# Changes to a minibinder against an HTH MarR-type domain-containing protein

The target is an HTH MarR-type domain-containing protein.

Target sequence: MAVQGSSDVLVDELYETTHQLRQFVEARLRTGGASVARLRAMRMLARAEQPLRMRDLSEMTGVAPRTTTSIVDSLERDGLVERVRHPHDRRAFLLRLTDKGLECHREAEEVDGRALAEATAGLGAQDRALLRDLLARIREATA

Starting binder: GRPKVTLTKEQRIDLKVSIIMFVEPLFGDVVDGMELDDYMDKLSDNDLYDFHQNPLFYARKYIAR

Predicted complex (target, then binder):
């Protein structure tokens, strides 16, 4: 149920639905022993066209540098991320996924996909198409 | 009364990242002139857990007053 405030009931329902869907997915990832923080960092590294600096990852995730370092250290200990020396600044490191990290990320993406499919399974094709159209109209109106 | 929540450092990081993913797109990442991540470090385990359970409610309470 939407919390009282200045928000439209529909807008509150969209926010609550998004939150609930994400918690649904996160619960399935955690059942497999995964950390949301670690998976988000790996996703950013997997999608980047170039290896990232710690500062880049921190900015992309909105997570402070100290917290970002803690996450990366954890990933490095498990062999999922590696620090590589910057080619032009020997005091700087670039971050990239190892082969093990890429596989771990790919497996997590599959869990995400299955969880989202499960969460939306009650929607038939017509309802799915309608919902996509409505969401697209909102995006167009706010672009 | 209320059961005490106790979180490890890793659990706190996980909850903070989850909250940021939801809150930042809607409310930004600055609270009272500090980063949301840093603000959340000041919260007790119970308060952080509650924030994660109801992020819209607490984001409106802390950020979008």
């Amino acid at each position: 149920m939407a919390v009282q405030g200045s928000s439209d009931v529909l807008v509150d329902e969209l926010y609550e639905t998004t939150h609930q869907l994400r918690q649904f997915v996160e619960a399935r990832l955690r059942t497999g022993g995964a950390s949301v923080a670690r998976l988000r960092a790996m996703r950013m590294l997997a999608r980047a066209e170039q290896p990232l600096r710690m500062r880049d990852l921190s900015e992309m995730t909105g997570v402070a540098p100290r917290t970002t370092t803690s996450i990366v250290d954890s990933l490095e200990r498990d062999g999922l991320v590696e620090r590589v020396r910057h080619p032009h600044d020997r005091r700087a490191f670039l971050l990239r996924l190892t082969d093990k990290g890429l596989e771990c990320h790919r497996e997590a993406e599959e869990v995400d996909g299955r969880a989202l499919a499960e969460a939306t399974a009650g929607l038939g094709a017509q309802d799915r198409a309608l919902l996509r159209d409505l969401l697209a109209r909102i995006r167009e109106a706010t672009a | 009364g209320r059961p005490k929540v106790t979180l490890t450092k890793e659990q706190r990081i996980d909850l903070k990242v989850s909250i940021i993913m939801f809150v930042e797109p809607l409310f930004g990442d600055v609270v009272d002139g500090m980063e949301l991540d840093d603000y959340m470090d000041k919260l007790s385990d119970n308060d952080l857990y509650d924030f994660h359970q109801n992020p819209l409610f607490y984001a409106r309470k802390y950020i979008a007053r």

All structures and binding outcomes here are computed predictions, not measurements.

## Asp14Val

Following Asp14Val, the binder is predicted to hold the target far less tightly. In the parent, Asp14 on helix 1 forms a salt bridge with target Arg30 and hydrogen-bonds to Ser35 and the backbone of Val36 and Ala37. The variant has no reliable placement on the target, probably because valine's nonpolar side chain cannot replace these bonds. The starting design remains the parent.

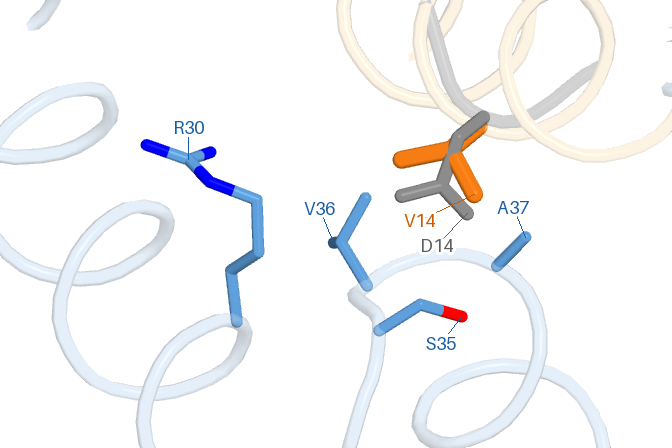
Asp14Val beside target Arg30, Ser35, Val36 and Ala37, with the old side chain gray, the new one orange and target residues blue. The close-ups each come from a single predicted structure, whose polar contacts are dashed; a bond that most other predictions lack is treated as absent in the text.

## Glu10Tyr and Arg60Tyr

Glu10Tyr with Arg60Tyr is expected to leave affinity about the same. On helix 1, either residue at position 10 only grazes target Arg77. On helix 4, Arg60's salt bridge with target Asp12 gives way to tyrosine contact with target Val3, which may offset the loss. Neither change is kept.

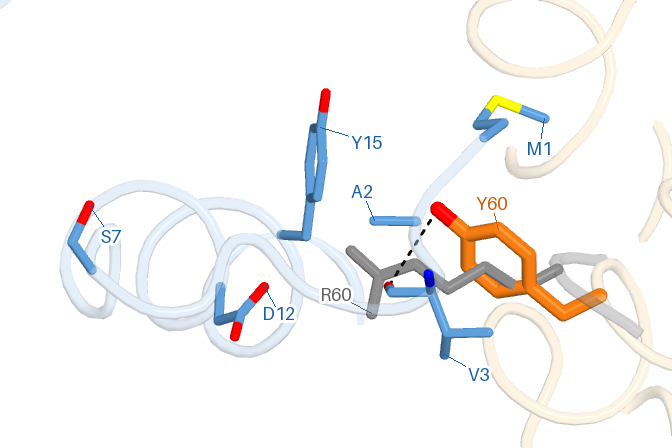
Arg60Tyr near target Val3, Asp12 and Tyr15.

## Asp37Met

When Asp37Met enters the parent, predicted binding is greatly weakened. Asp37 on helix 2 lies against target Ala64 and hydrogen-bonds to its backbone and to Thr67. Methionine is longer and a poor hydrogen-bond acceptor, which may explain why no dependable complex emerges. Asp37 stays.

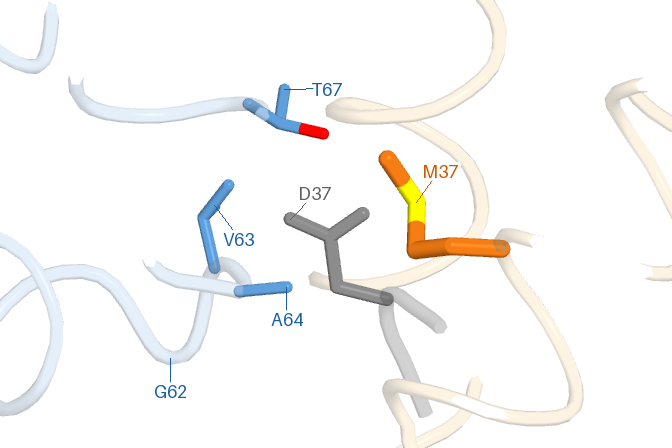
Asp37Met beside target Ala64 and Thr67.

## Ile13Met

Ile13Met makes for a worse predicted binder. Ile13 on helix 1 rests against target Thr67 and Ile71. Methionine keeps those contacts and reaches Ser70, while binder His52 gains a hydrogen bond to target Glu26. The contacts do not explain the decline, though ordering a more flexible side chain may carry a cost. The change is dropped.

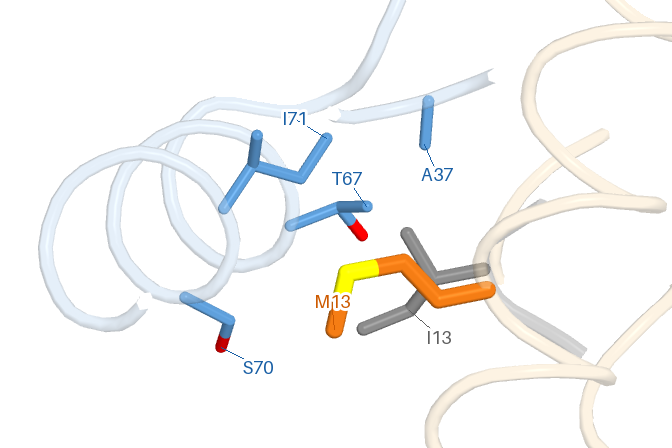
Ile13Met beside target Thr67, Ser70 and Ile71.

## Asp41Pro and Arg60Leu

Following Asp41Pro and Arg60Leu, the design is predicted to bind far less tightly. The changes remove salt bridges from helix 2 to target Arg66 and from helix 4 to target Asp12, and the bound arrangement becomes uncertain. Proline may disrupt helix 2, and position 60 has already tolerated tyrosine, but this variant cannot separate their effects. The parent stands.

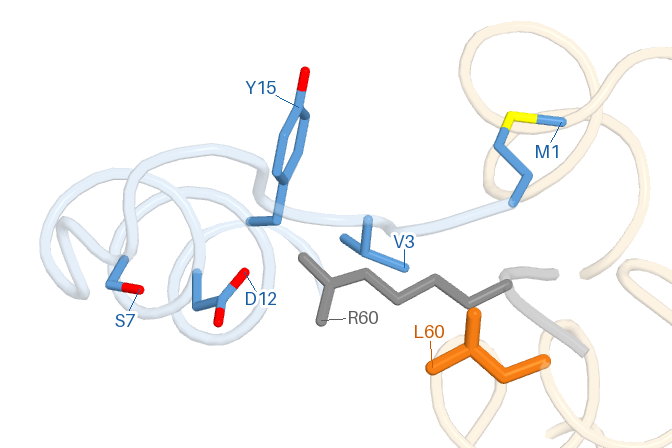
Arg60Leu near target Val3, Asp12 and Tyr15.

## Ser18Tyr

Ser18Tyr is expected to leave affinity essentially intact. Ser18 on helix 1 hydrogen-bonds to target Glu26 and, through its backbone, Arg22. Tyrosine instead hydrogen-bonds to target His19 and lies along His19, Arg22 and Glu26. Among the shifts elsewhere, binder Asp14 loses its salt bridge with target Arg30, so gains and losses may cancel. Ser18 is retained.

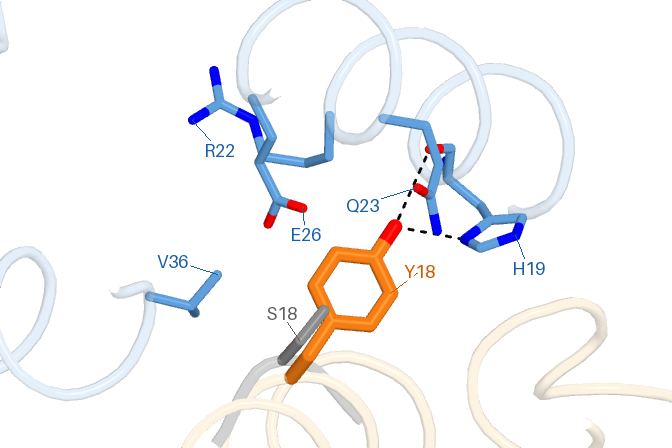
Ser18Tyr among target His19, Arg22 and Glu26.

## Ile13Tyr

With Ile13Tyr in the parent, modelled binding is much weaker. Isoleucine's fit against target Thr67 and Ile71 gives way to an uncertain complex. The aromatic ring may be too bulky for this spot, and Ile13 stays.

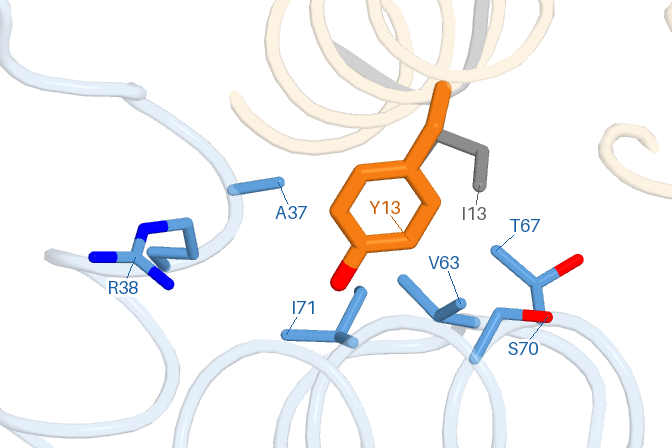
Ile13Tyr laid onto the parent's pose, near target Thr67 and Ile71.

## Asp37Ile

Asp37Ile makes for a far worse binder in the prediction. Isoleucine's side chain cannot hydrogen-bond to target Thr67 or the Ala64 backbone, and the variant cannot be placed reliably. Together with the methionine result, this suggests that the site needs a polar partner. The change is discarded.

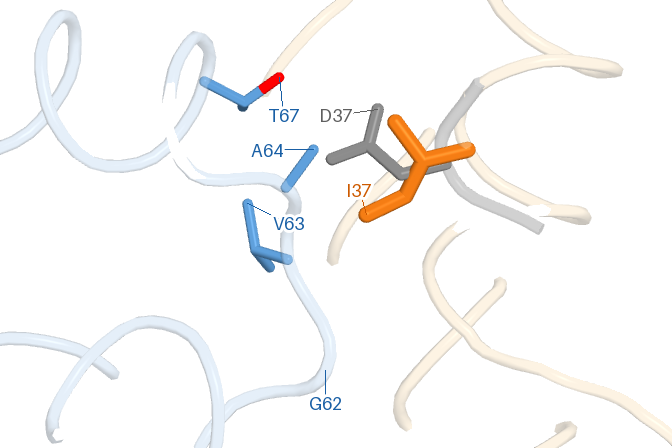
Asp37Ile superimposed on the parent's pose, beside target Ala64 and Thr67.

## Gly33Leu

Following Gly33Leu, the binder is predicted to hold the target more tightly. Gly33 on helix 2 has no lasting target contact, whereas leucine settles against target Gly62, and neighboring binder Met34 now meets target Ser58 and Glu59. Added packing, and perhaps a steadier helix, seem to outweigh the loss of the salt bridges from binder Asp38 and Asp41 to target Arg66. This variant becomes the parent.

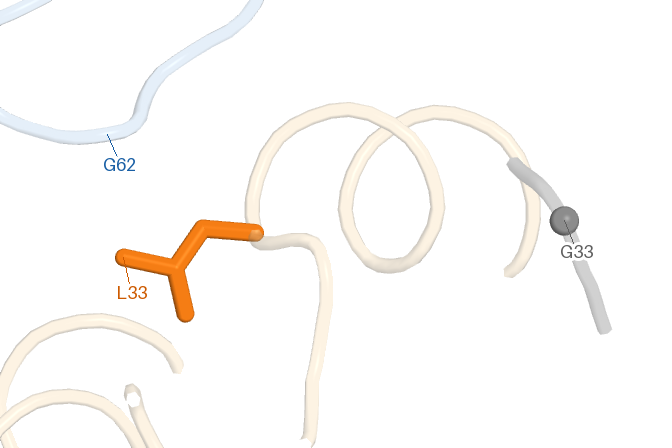
Gly33Leu beside target Gly62, with the old binder laid onto the new pose.

## Leu33Ala

Leu33Ala is expected to lower affinity. Alanine still touches target Gly62, but its methyl group probably buries less surface. Since alanine favors helices, helix stability alone is unlikely to explain leucine's advantage. Leu33 stays.

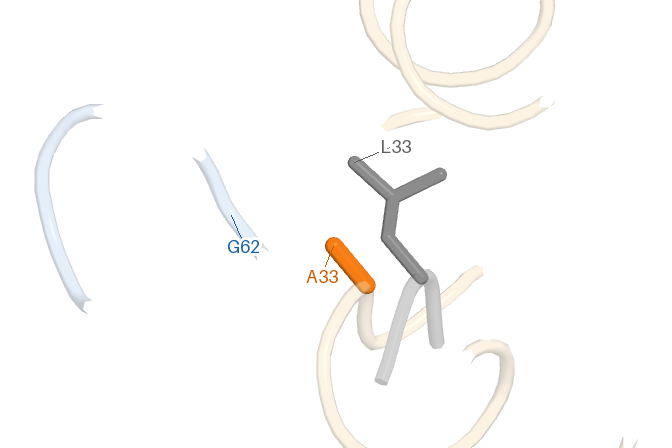
Leu33Ala beside target Gly62.

## Phe22Tyr and Glu24Arg

When Phe22Tyr and Glu24Arg are introduced on helix 1, predicted binding improves. Tyr22 leans on target His19, as phenylalanine does. Glu24 has no persistent partner, but arginine hydrogen-bonds to the backbone of target Glu59 and Met60, despite the nearby positive charge of target Arg40. Binder Asp41 also regains its salt bridge with target Arg66. Arginine's reach and hydrogen-bond donors offer a plausible explanation, though neither change is tested alone. Both are carried forward.

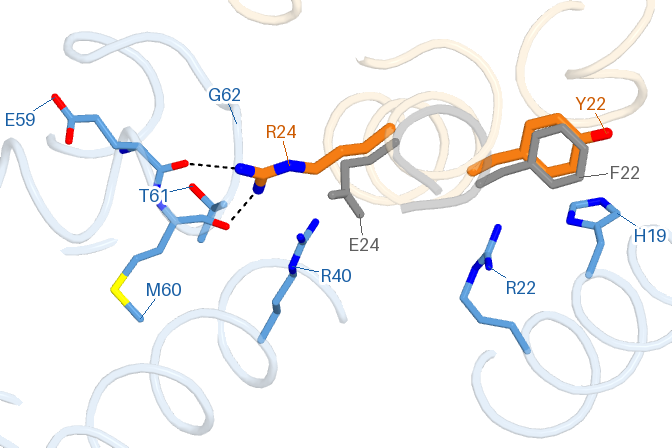
Phe22Tyr and Glu24Arg with target His19, Arg40, Glu59 and Met60.

## Ile13Tyr and Ile20Tyr

Ile13Tyr with Ile20Tyr makes for a much poorer predicted binder. On the parent's helix 1, Ile13 meets target Thr67 and Ile71, while Ile20 meets target Gly62 and Val63. The variant yields no trustworthy complex. Ile13Tyr is already strongly unfavorable alone, so this says little about position 20. Both changes are dropped.

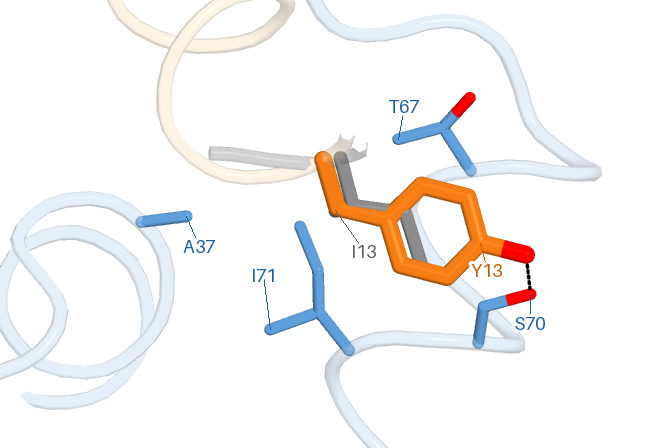
Ile13Tyr near target Ala37, Thr67, Ser70 and Ile71.

## Met34Trp

Following Met34Trp, the design is predicted to bind more tightly. Met34 on helix 2 touches target Ser58 and Ala64. Tryptophan extends that coverage to Glu59 and Pro65, and hydrogen-bonds to target Ser58 and the Val63 backbone. A broad ring bearing a polar NH appears to suit this partly polar surface. The variant becomes the parent.

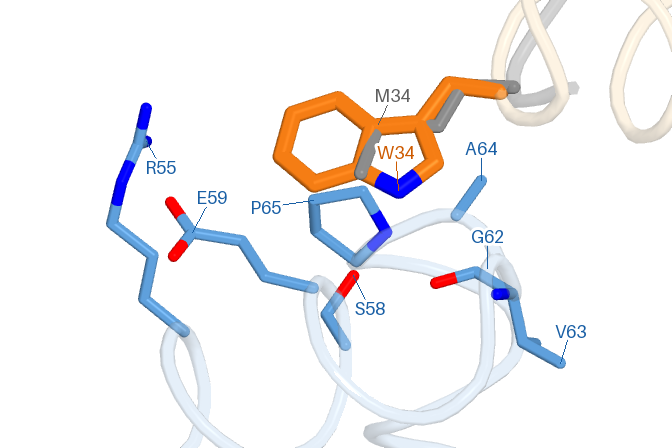
Met34Trp among target Ser58, Glu59, Val63, Ala64 and Pro65.

## Arg24Gln

Arg24Gln is expected to leave affinity roughly where it is. Glutamine gives up the bonds to the backbone of target Glu59 and Met60, but replaces the like-charge encounter with target Arg40 with a hydrogen bond. The trade appears even, suggesting that positive charge is not required here. The parent keeps Arg24.

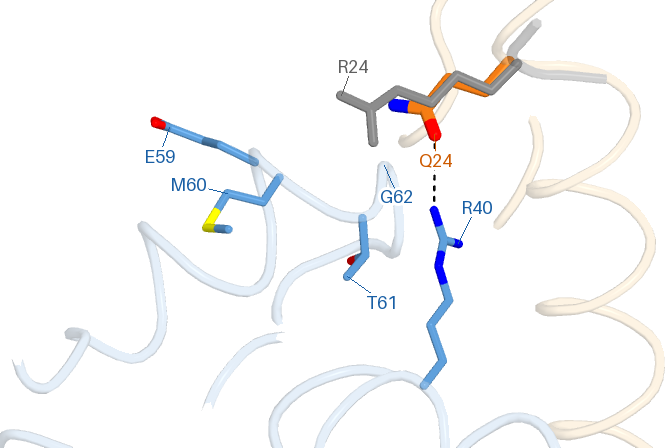
Arg24Gln beside target Arg40, Glu59 and Met60.

## Asp14Leu and Met21Tyr

When Asp14Leu and Met21Tyr enter helix 1, computed binding falls sharply. Leucine cannot reproduce Asp14's polar bonds with target Arg30 and Ser35 through Ala37, and tyrosine may crowd Met21's place against target Arg22 and Arg40. The complex is too uncertain to inspect. The earlier valine result suggests that losing Asp14 could be enough, leaving Tyr21's effect unknown. Neither change is kept.

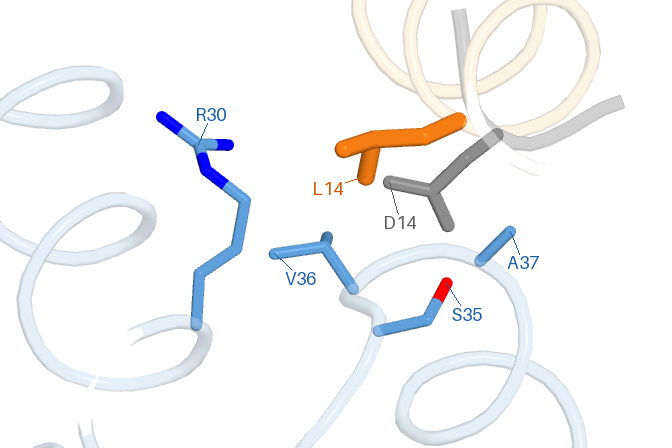
Asp14Leu beside target Arg30, Ser35, Val36 and Ala37.

## Leu33Ile

Leu33Ile makes for a far worse predicted binder. Isoleucine still contacts target Gly62, which binder Arg24 now also touches, while binder Ser18 loses the hydrogen bond it makes to target Arg30 in this parent. These small shifts do not explain so large a decline. Isoleucine branches next to the backbone and may fit helix 2 poorly. Leu33 is retained.

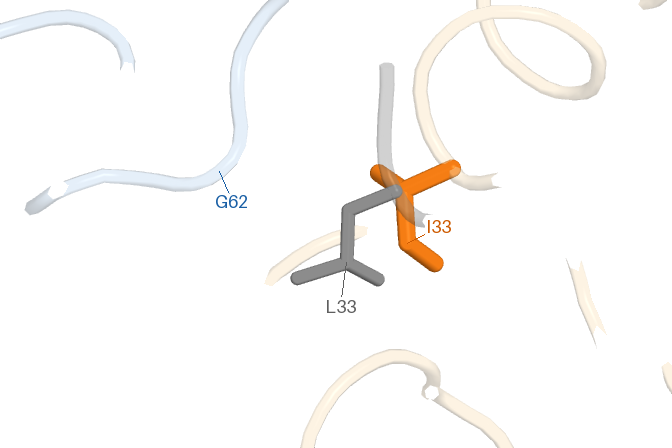
Leu33Ile beside target Gly62.

## The final design

The best design carries Phe22Tyr, Glu24Arg, Gly33Leu and Met34Trp. It is predicted to bind far better than the start, and its interface is modelled with confidence.

Final binder: GRPKVTLTKEQRIDLKVSIIMYVRPLFGDVVDLWELDDYMDKLSDNDLYDFHQNPLFYARKYIAR

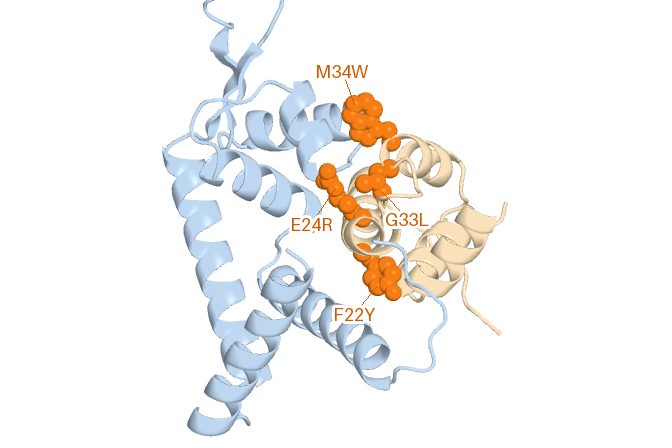
The final complex, with the target pale blue, the binder pale orange and side chains that differ from the start as orange spheres.

## What this target wants from a binder

The predictions favor aspartates at binder positions 14 and 37 as polar anchors. Asp14 engages target Arg30, Ser35 and the adjoining backbone, while Asp37 engages target Thr67 and the Ala64 backbone. They also favor compact, nonpolar Ile13 against target Thr67 and Ile71.

Along the target stretch from Ser58 to Pro65, the preferred binder residues are leucine at 33 and tryptophan at 34, adding packing and, for tryptophan, hydrogen bonds. Position 24 accepts a long hydrogen-bonding side chain, either arginine or glutamine, alongside Tyr22, whose own contribution is unresolved. Binder Ile20 and Met21 lie in the interface but are never changed alone. Positions 10, 18 and 60 tolerate tyrosine without predicted benefit.

The predictions argue against hydrophobic replacements for the anchoring aspartates, longer or bulkier residues at 13, small or beta-branched residues at 33 and, less certainly, proline at 41.